The target, a single-stranded DNA-binding protein from Xanthomonadaceae: MHVEFKSKTSANHREYKNKWYGEQQAALHVAGADYPLPFKVNVERGHEYEPGQYNLAGDSFGTDQHGNLRLNRVRIGSRISAPPPLPKG

The starting design, a 67-residue helical minibinder: SDPRLERLIRRVIRKARRAKRDPSSRNRQRFVEAILILAAYAERLGSRAIARRVERIIARMVNLVNQ

Backbone model:
């Protein structure tokens, strides 16, 4: 399971506590699924992810006071690979 | 036999059915979040059998939503 970004752009920018945030379009790749599942990742403006494949960082999750697992926010981990350059001379 | 695992599986199935019935950005986002929580919980259990079972369930639900 991994996350893909196809472009380094975000949209729907808004200010919160003196920082600007937006949404970067992502896709979730799941083994055995025919197509990836599109979704959006919250990012700080100017800190958008480069195109590529990424692991999810383990600190995206926490536990509540009852021990239930929660998604605090999607945190993008290490980059898996960059697409190879096209063979165009 | 793990009540939390079974609860998280049912939640993914519910969110998949909702996203199939009403393919809005919000319902898709909630479905992705349910998937990520289930996958993270299953990984922390450390069982390869549970991980494979969860992976198959998630893949089936993603394929359902994308039909």
């Amino acid at each position: 399971m991994h996350v893909e970004f196809k472009s380094k752009t975000s949209a729907n920018h808004r200010e919160y506590k003196n920082k600007w945030y937006g949404e970067q379009q992502a896709a979730l790749h799941v083994a055995g699924a025919d197509y990836p599942l599109p979704f959006k990742v919250n990012v700080e403006r100017g800190h958008e992810y480069e195109p590529g494949q990424y692991n999810l960082a383990g600190d995206s999750f926490g536990t509540d006071q009852h021990g239930n697992l929660r998604l605090n926010r999607v945190r993008i981990g290490s980059r898996i690979s960059a697409p190879p350059p096209l063979p165009k001379g | 036999s793990d009540p939390r695992l079974e609860r998280l599986i049912r939640r993914v199935i519910r969110k998949a059915r909702r996203a199939k019935r009403d393919p809005s950005s919000r319902n898709r986002q909630r479905f992705v979040e349910a998937i990520l929580i289930l996958a993270a919980y299953a990984e922390r259990l450390g069982s390869r059998a549970i991980a494979r079972r969860v992976e198959r369930i998630i893949a089936r639900m993603v394929n359902l939503v994308n039909q």

The binder's second helix lies across nonpolar strand residues of the target, including L28, L37, F39, F61, L69 and L71. Its third helix follows the target loop from A31 to Y35. All structures and outcomes here come from a structure prediction model, and no binding has been measured. Each mutant is compared with the incumbent, the best design so far.

## L36->V

Binder L36, in helix 2, rests against target L28, L56 and F61. What does shortening it with L36->V do?

Computed binding holds about level, and the starting design stays. Valine keeps target L56 and F61 but lets go of L28. Binder V32 and I35 pick up that contact, which may compensate.

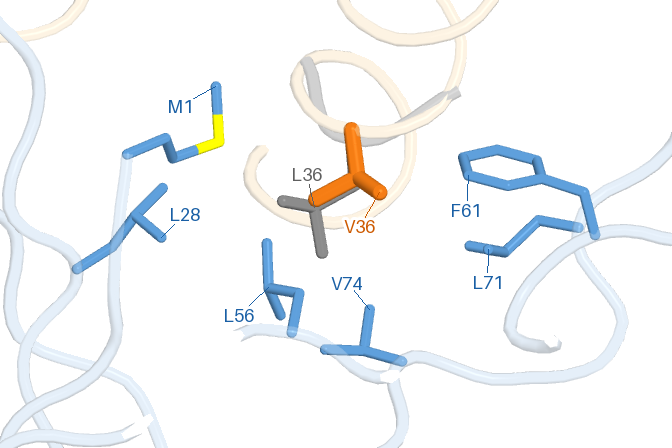
L36->V, with the old side chain in gray, the new one in orange, and target residues including L28, L56 and F61 in blue. Throughout, dashed lines are the polar contacts of just the one model drawn; a bond that most other predictions lack is treated as absent in the text.

## V65->M

Binder V65, in helix 3, only grazes target L37. Does V65->M make a difference?

Predicted binding hardly moves, so the mutation is dropped. Methionine settles against target L37, but binder N66 loses its hydrogen bond to the backbone of target Y35, perhaps an even trade.

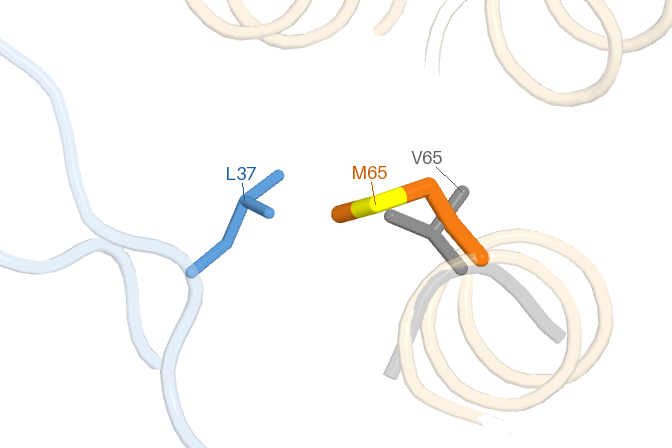
V65->M beside target L37.

## I35->F

In helix 2, binder I35 touches target M1. How does the aromatic replacement I35->F fare?

Computed binding goes down sharply. The ring reaches target M1, L28, V30 and L37, while binder V32, L36 and A39 each lose a partner. Its bulk probably disturbs the fit of its neighbours.

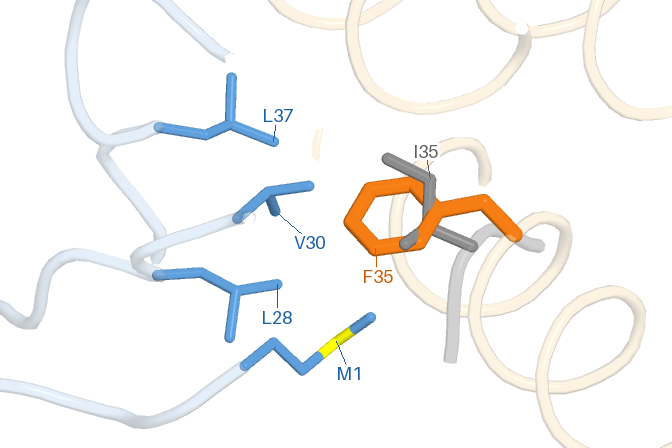
I35->F among target M1, L28, V30 and L37.

## R44->W

Binder R44, late in helix 2, leans on target L69. What follows from R44->W?

The mutation is predicted to diminish binding. Tryptophan finds no lasting contact, and binder Q29 loses its hydrogen bond to the backbone of target K40. A rigid ring may be harder to accommodate here than a flexible chain.

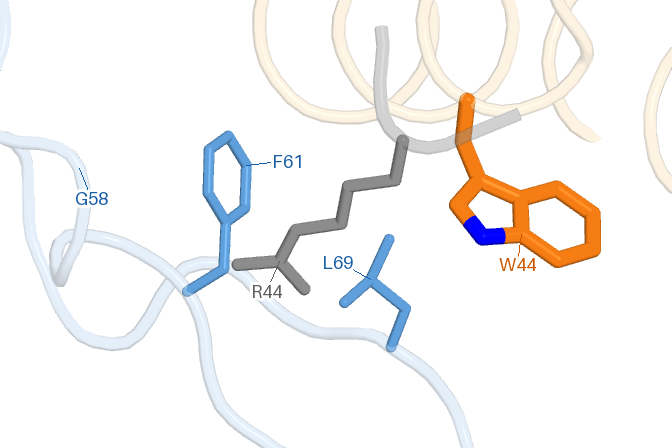
R44->W near target G58, F61 and L69.

## R44->F

What if R44->F puts a smaller ring in place of the same arginine, next to target L69?

Computed binding goes down. Phenylalanine also fails to settle on the target, and binder Q29 again loses its hydrogen bond, suggesting that aromatic shapes suit this position poorly.

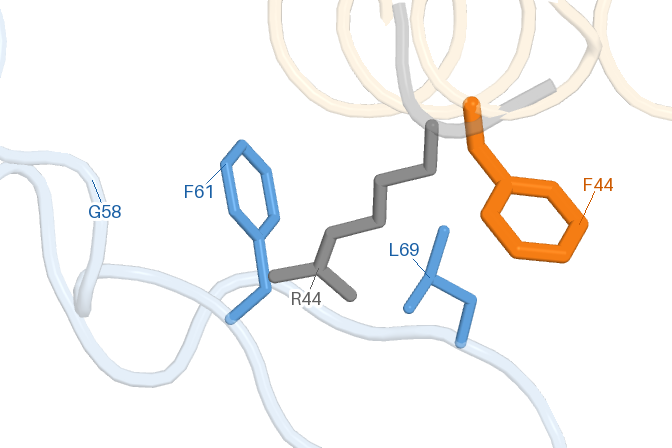
R44->F near target G58, F61 and L69.

## I37->L

Binder I37, in helix 2, contacts target L71. Does moving its branch point with I37->L matter?

This mutation is predicted to boost binding, and the mutant becomes the incumbent. Leucine trades target L71 for L69 and R70. Since the two side chains have the same size and chemistry, shape is the likely cause: branching farther from the backbone may fit this strand better.

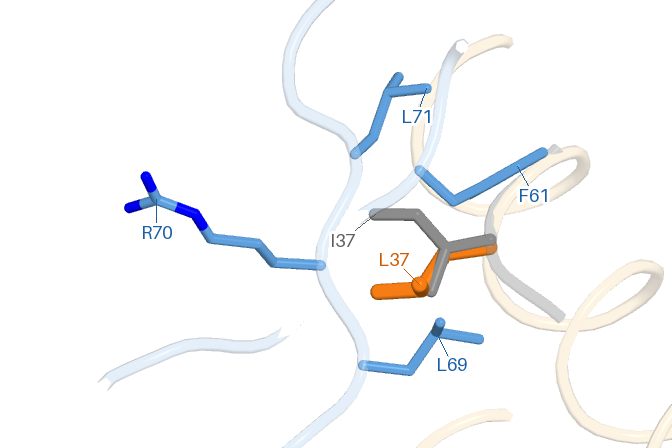
I37->L with target F61, L69, R70 and L71.

## R4->F

In the incumbent, binder R4 of helix 1 lies against target N68. What does R4->F bring?

Computed binding goes up, and the new incumbent carries both I37->L and R4->F. Phenylalanine touches the same target N68, so the contacts alone do not explain the gain. A flat, uncharged ring may simply rest there more comfortably.

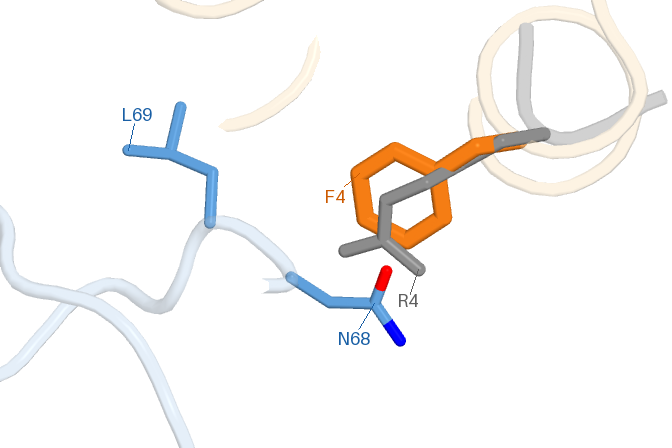
R4->F beside target N68 and L69.

## R44->L

Binder R44 still meets target L69. How does the aliphatic substitution R44->L compare?

Predicted binding is essentially unchanged, and arginine stays. Leucine makes no stable target contact, but the other contacts survive. The earlier setbacks here therefore seem to owe more to the rings than to losing arginine.

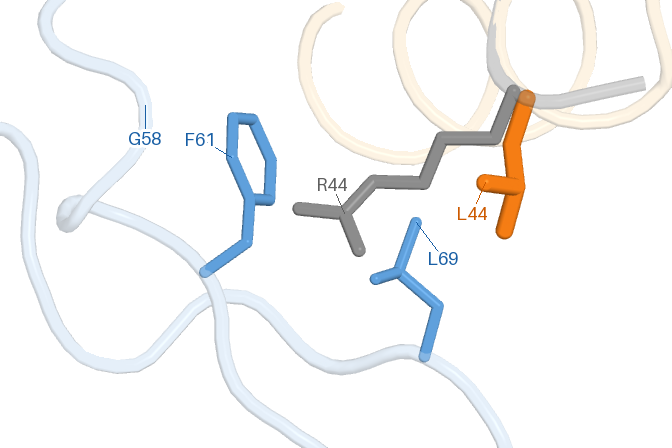
R44->L near target G58, F61 and L69.

## V32->F

Binder V32, in helix 2, sits on target L37 and F39. What happens with V32->F?

Computed binding falls steeply. The ring keeps target F39, leaves target L37 and reaches L28 and V74, while binder L36 loses target L28. It seems to intrude on space its neighbour uses.

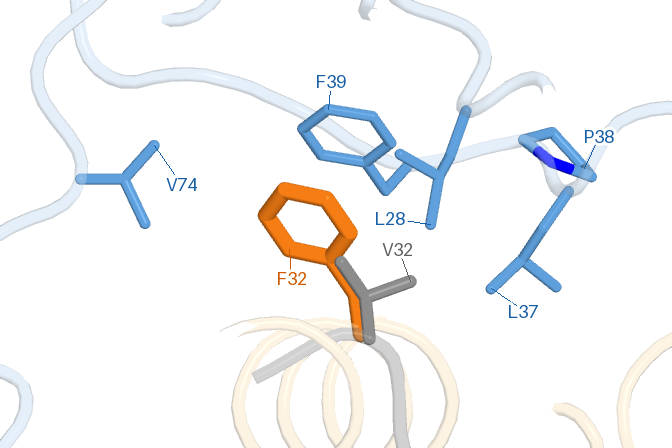
V32->F among target L28, L37, F39 and V74.

## V32->L

And V32->L, a more modest enlargement of the valine that touches target L37 and F39?

It too is predicted to diminish binding, though less severely. Leucine retains both partners and adds target L28, but the hydrogen bond from binder Q29 to target K40 disappears. Even a little extra volume may shift the helix.

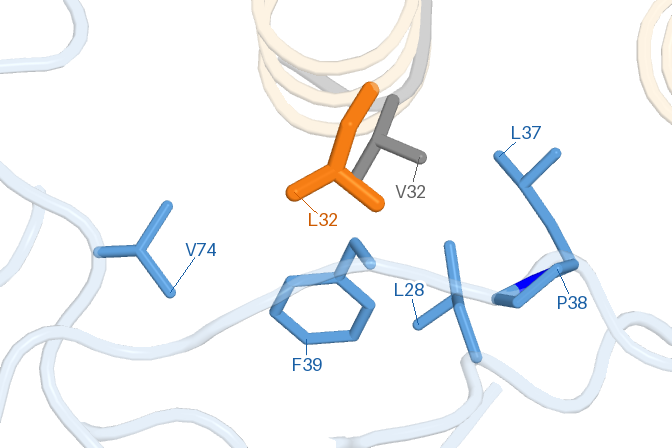
V32->L among target L28, L37 and F39.

## E55->I

Binder E55, in helix 3, contacts target A31. What is the effect of making it nonpolar with E55->I?

Computed binding goes down. Isoleucine only brushes target M1, V30 and A31, and binder Q29 loses its hydrogen bond. The shorter, branched chain probably meets the loop less well than glutamate.

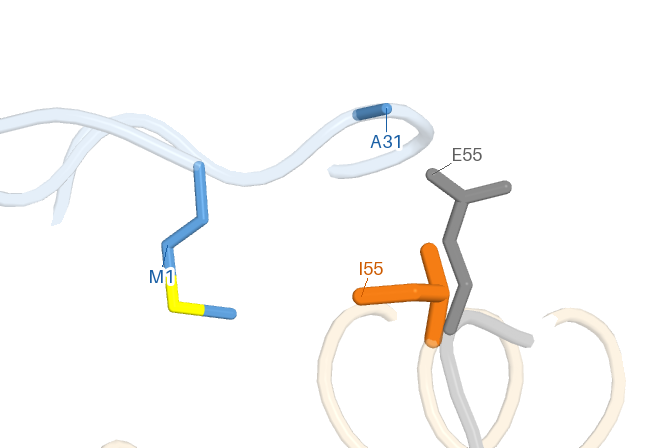
E55->I near target M1 and A31.

## S25->N

Early in helix 2, binder S25 is just within reach of target K40. What comes of S25->N?

The change is predicted to diminish binding. Asparagine makes fuller contact with target K40, while binder N63 slips off target A33 and other packing appears. These shifts offer no clear explanation.

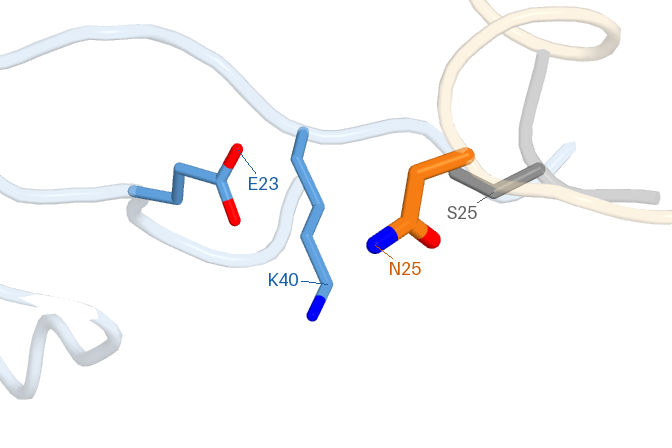
S25->N beside target E23 and K40.

## I35->K

Binder I35 offers target M1 a nonpolar surface. What if I35->K puts a charge there?

Computed binding goes down drastically, and the mutant cannot be placed reliably on the target. A likely reason is the cost of burying lysine's charge among nonpolar side chains.

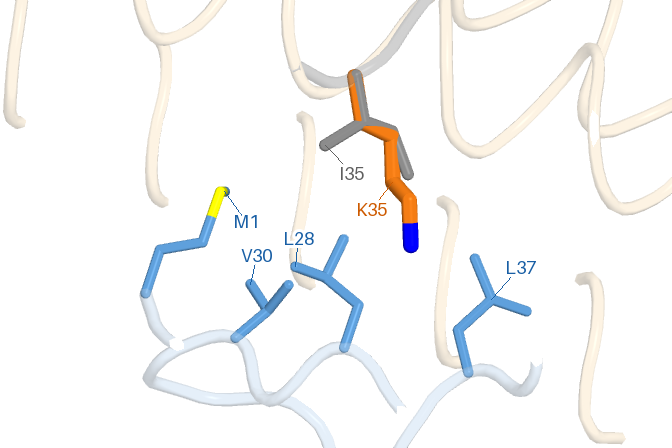
I35->K laid onto the incumbent's pose, with target M1, L28, V30 and L37.

## N66->H

At the end of helix 3, binder N66 hydrogen-bonds to the backbone of target Y35. Does N66->H alter the picture?

Computed binding stays much the same, and the incumbent stands. Histidine keeps that bond, adds one to the backbone of target P36 and rests against Y35. Binder N63 loses its contact with target A33, possibly offsetting these additions.

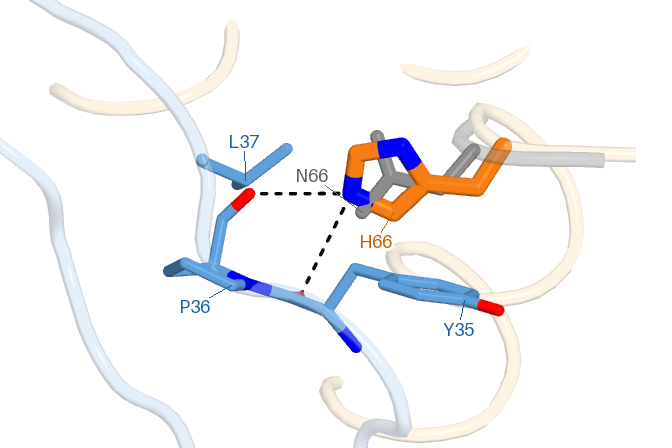
N66->H with target Y35, P36 and L37.

## A40->S

Binder A40, in helix 2, lies against target F61. What does adding a hydroxyl through A40->S do?

It is predicted to diminish binding greatly. Serine keeps target F61 and hydrogen-bonds to D59, but binder F4, E33 and R44 lose target N68, L71 and L69, respectively. The new bond may draw the binder off that strand, or fail to repay the cost of burying a hydroxyl.

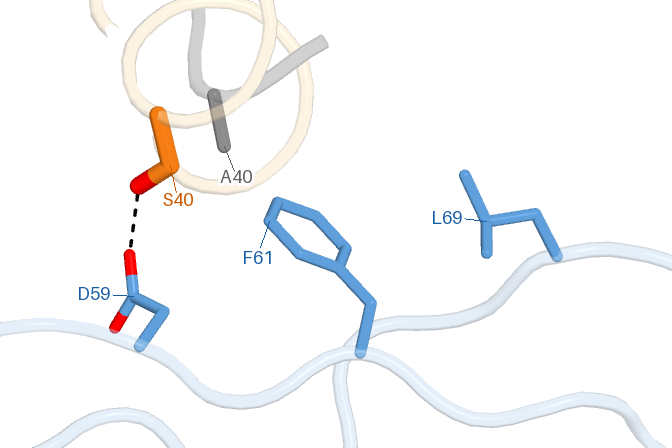
A40->S with target D59, F61 and L69.

## L36->M

In the incumbent, binder L36 touches target L28 and L56. How does the unbranched alternative L36->M perform?

Computed binding goes down a long way. Methionine keeps target L56 but swaps L28 for V74, and binder F4, E33 and L37 each lose a partner, although other contacts form. Its longer reach may reseat the helix in a way that valine does not.

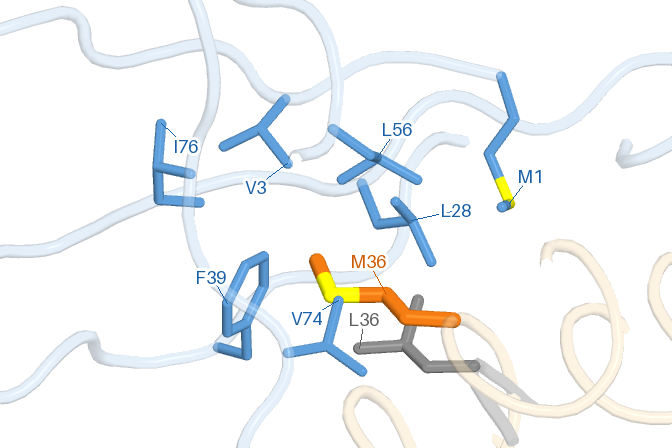
L36->M among target residues including L28, L56 and V74.

## L37->T

Binder L37 now lies against target F61, L69 and R70. Where does L37->T lead?

The result is a large drop in computed binding. Threonine merely skims target F61, L69 and L71, and is probably too short and polar to cover this patch.

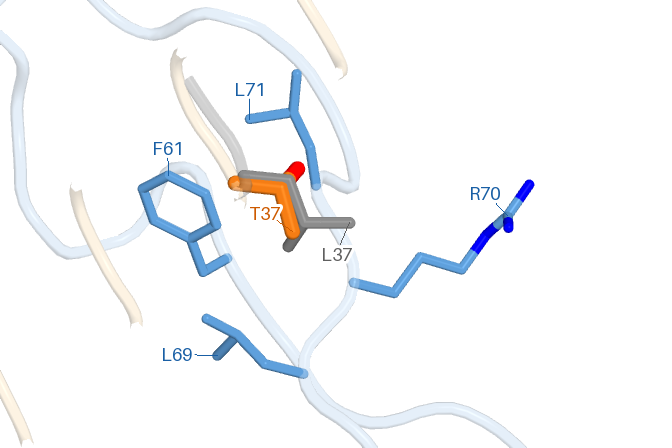
Binder L37->T with target F61, L69, R70 and L71.

## What does this target want from a binder?

The best design carries I37->L and R4->F: SDPFLERLIRRVIRKARRAKRDPSSRNRQRFVEAILLLAAYAERLGSRAIARRVERIIARMVNLVNQ

Together, these mutations are predicted to boost binding greatly over the start, and the interface is modelled with confidence.

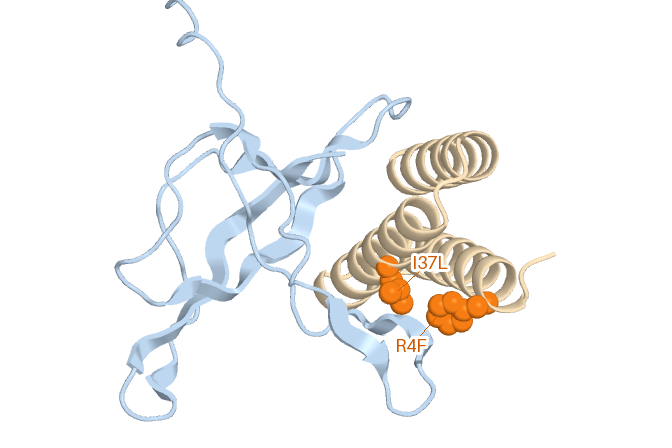
The final complex, with the target pale blue, the binder pale orange, and the side chains from R4->F and I37->L as orange spheres.

The predictions favor a closely fitted nonpolar face on binder helix 2: compact V32 against target L37 and F39, I35 against target M1, leucine or valine at 36 against target L56, and small A40 against target F61. At binder position 37 they prefer leucine, covering target F61, L69 and R70. In helix 1, they prefer phenylalanine to arginine at position 4, beside target N68.

Around this core, the favored design keeps hydrogen bonds from binder Q29, N63 and N66 to the target backbone, and retains S25 and E55. There is some latitude at the binder's edges, where leucine at 44, methionine at 65 and histidine at 66 each leave computed binding about level.

The predictions argue against larger side chains at binder positions 32 and 35, methionine at 36, aromatic rings at 44, and polar or charged groups at 35, 37 and 40. Extra contacts at a single position are a poor guide, since they often come at the expense of contacts elsewhere.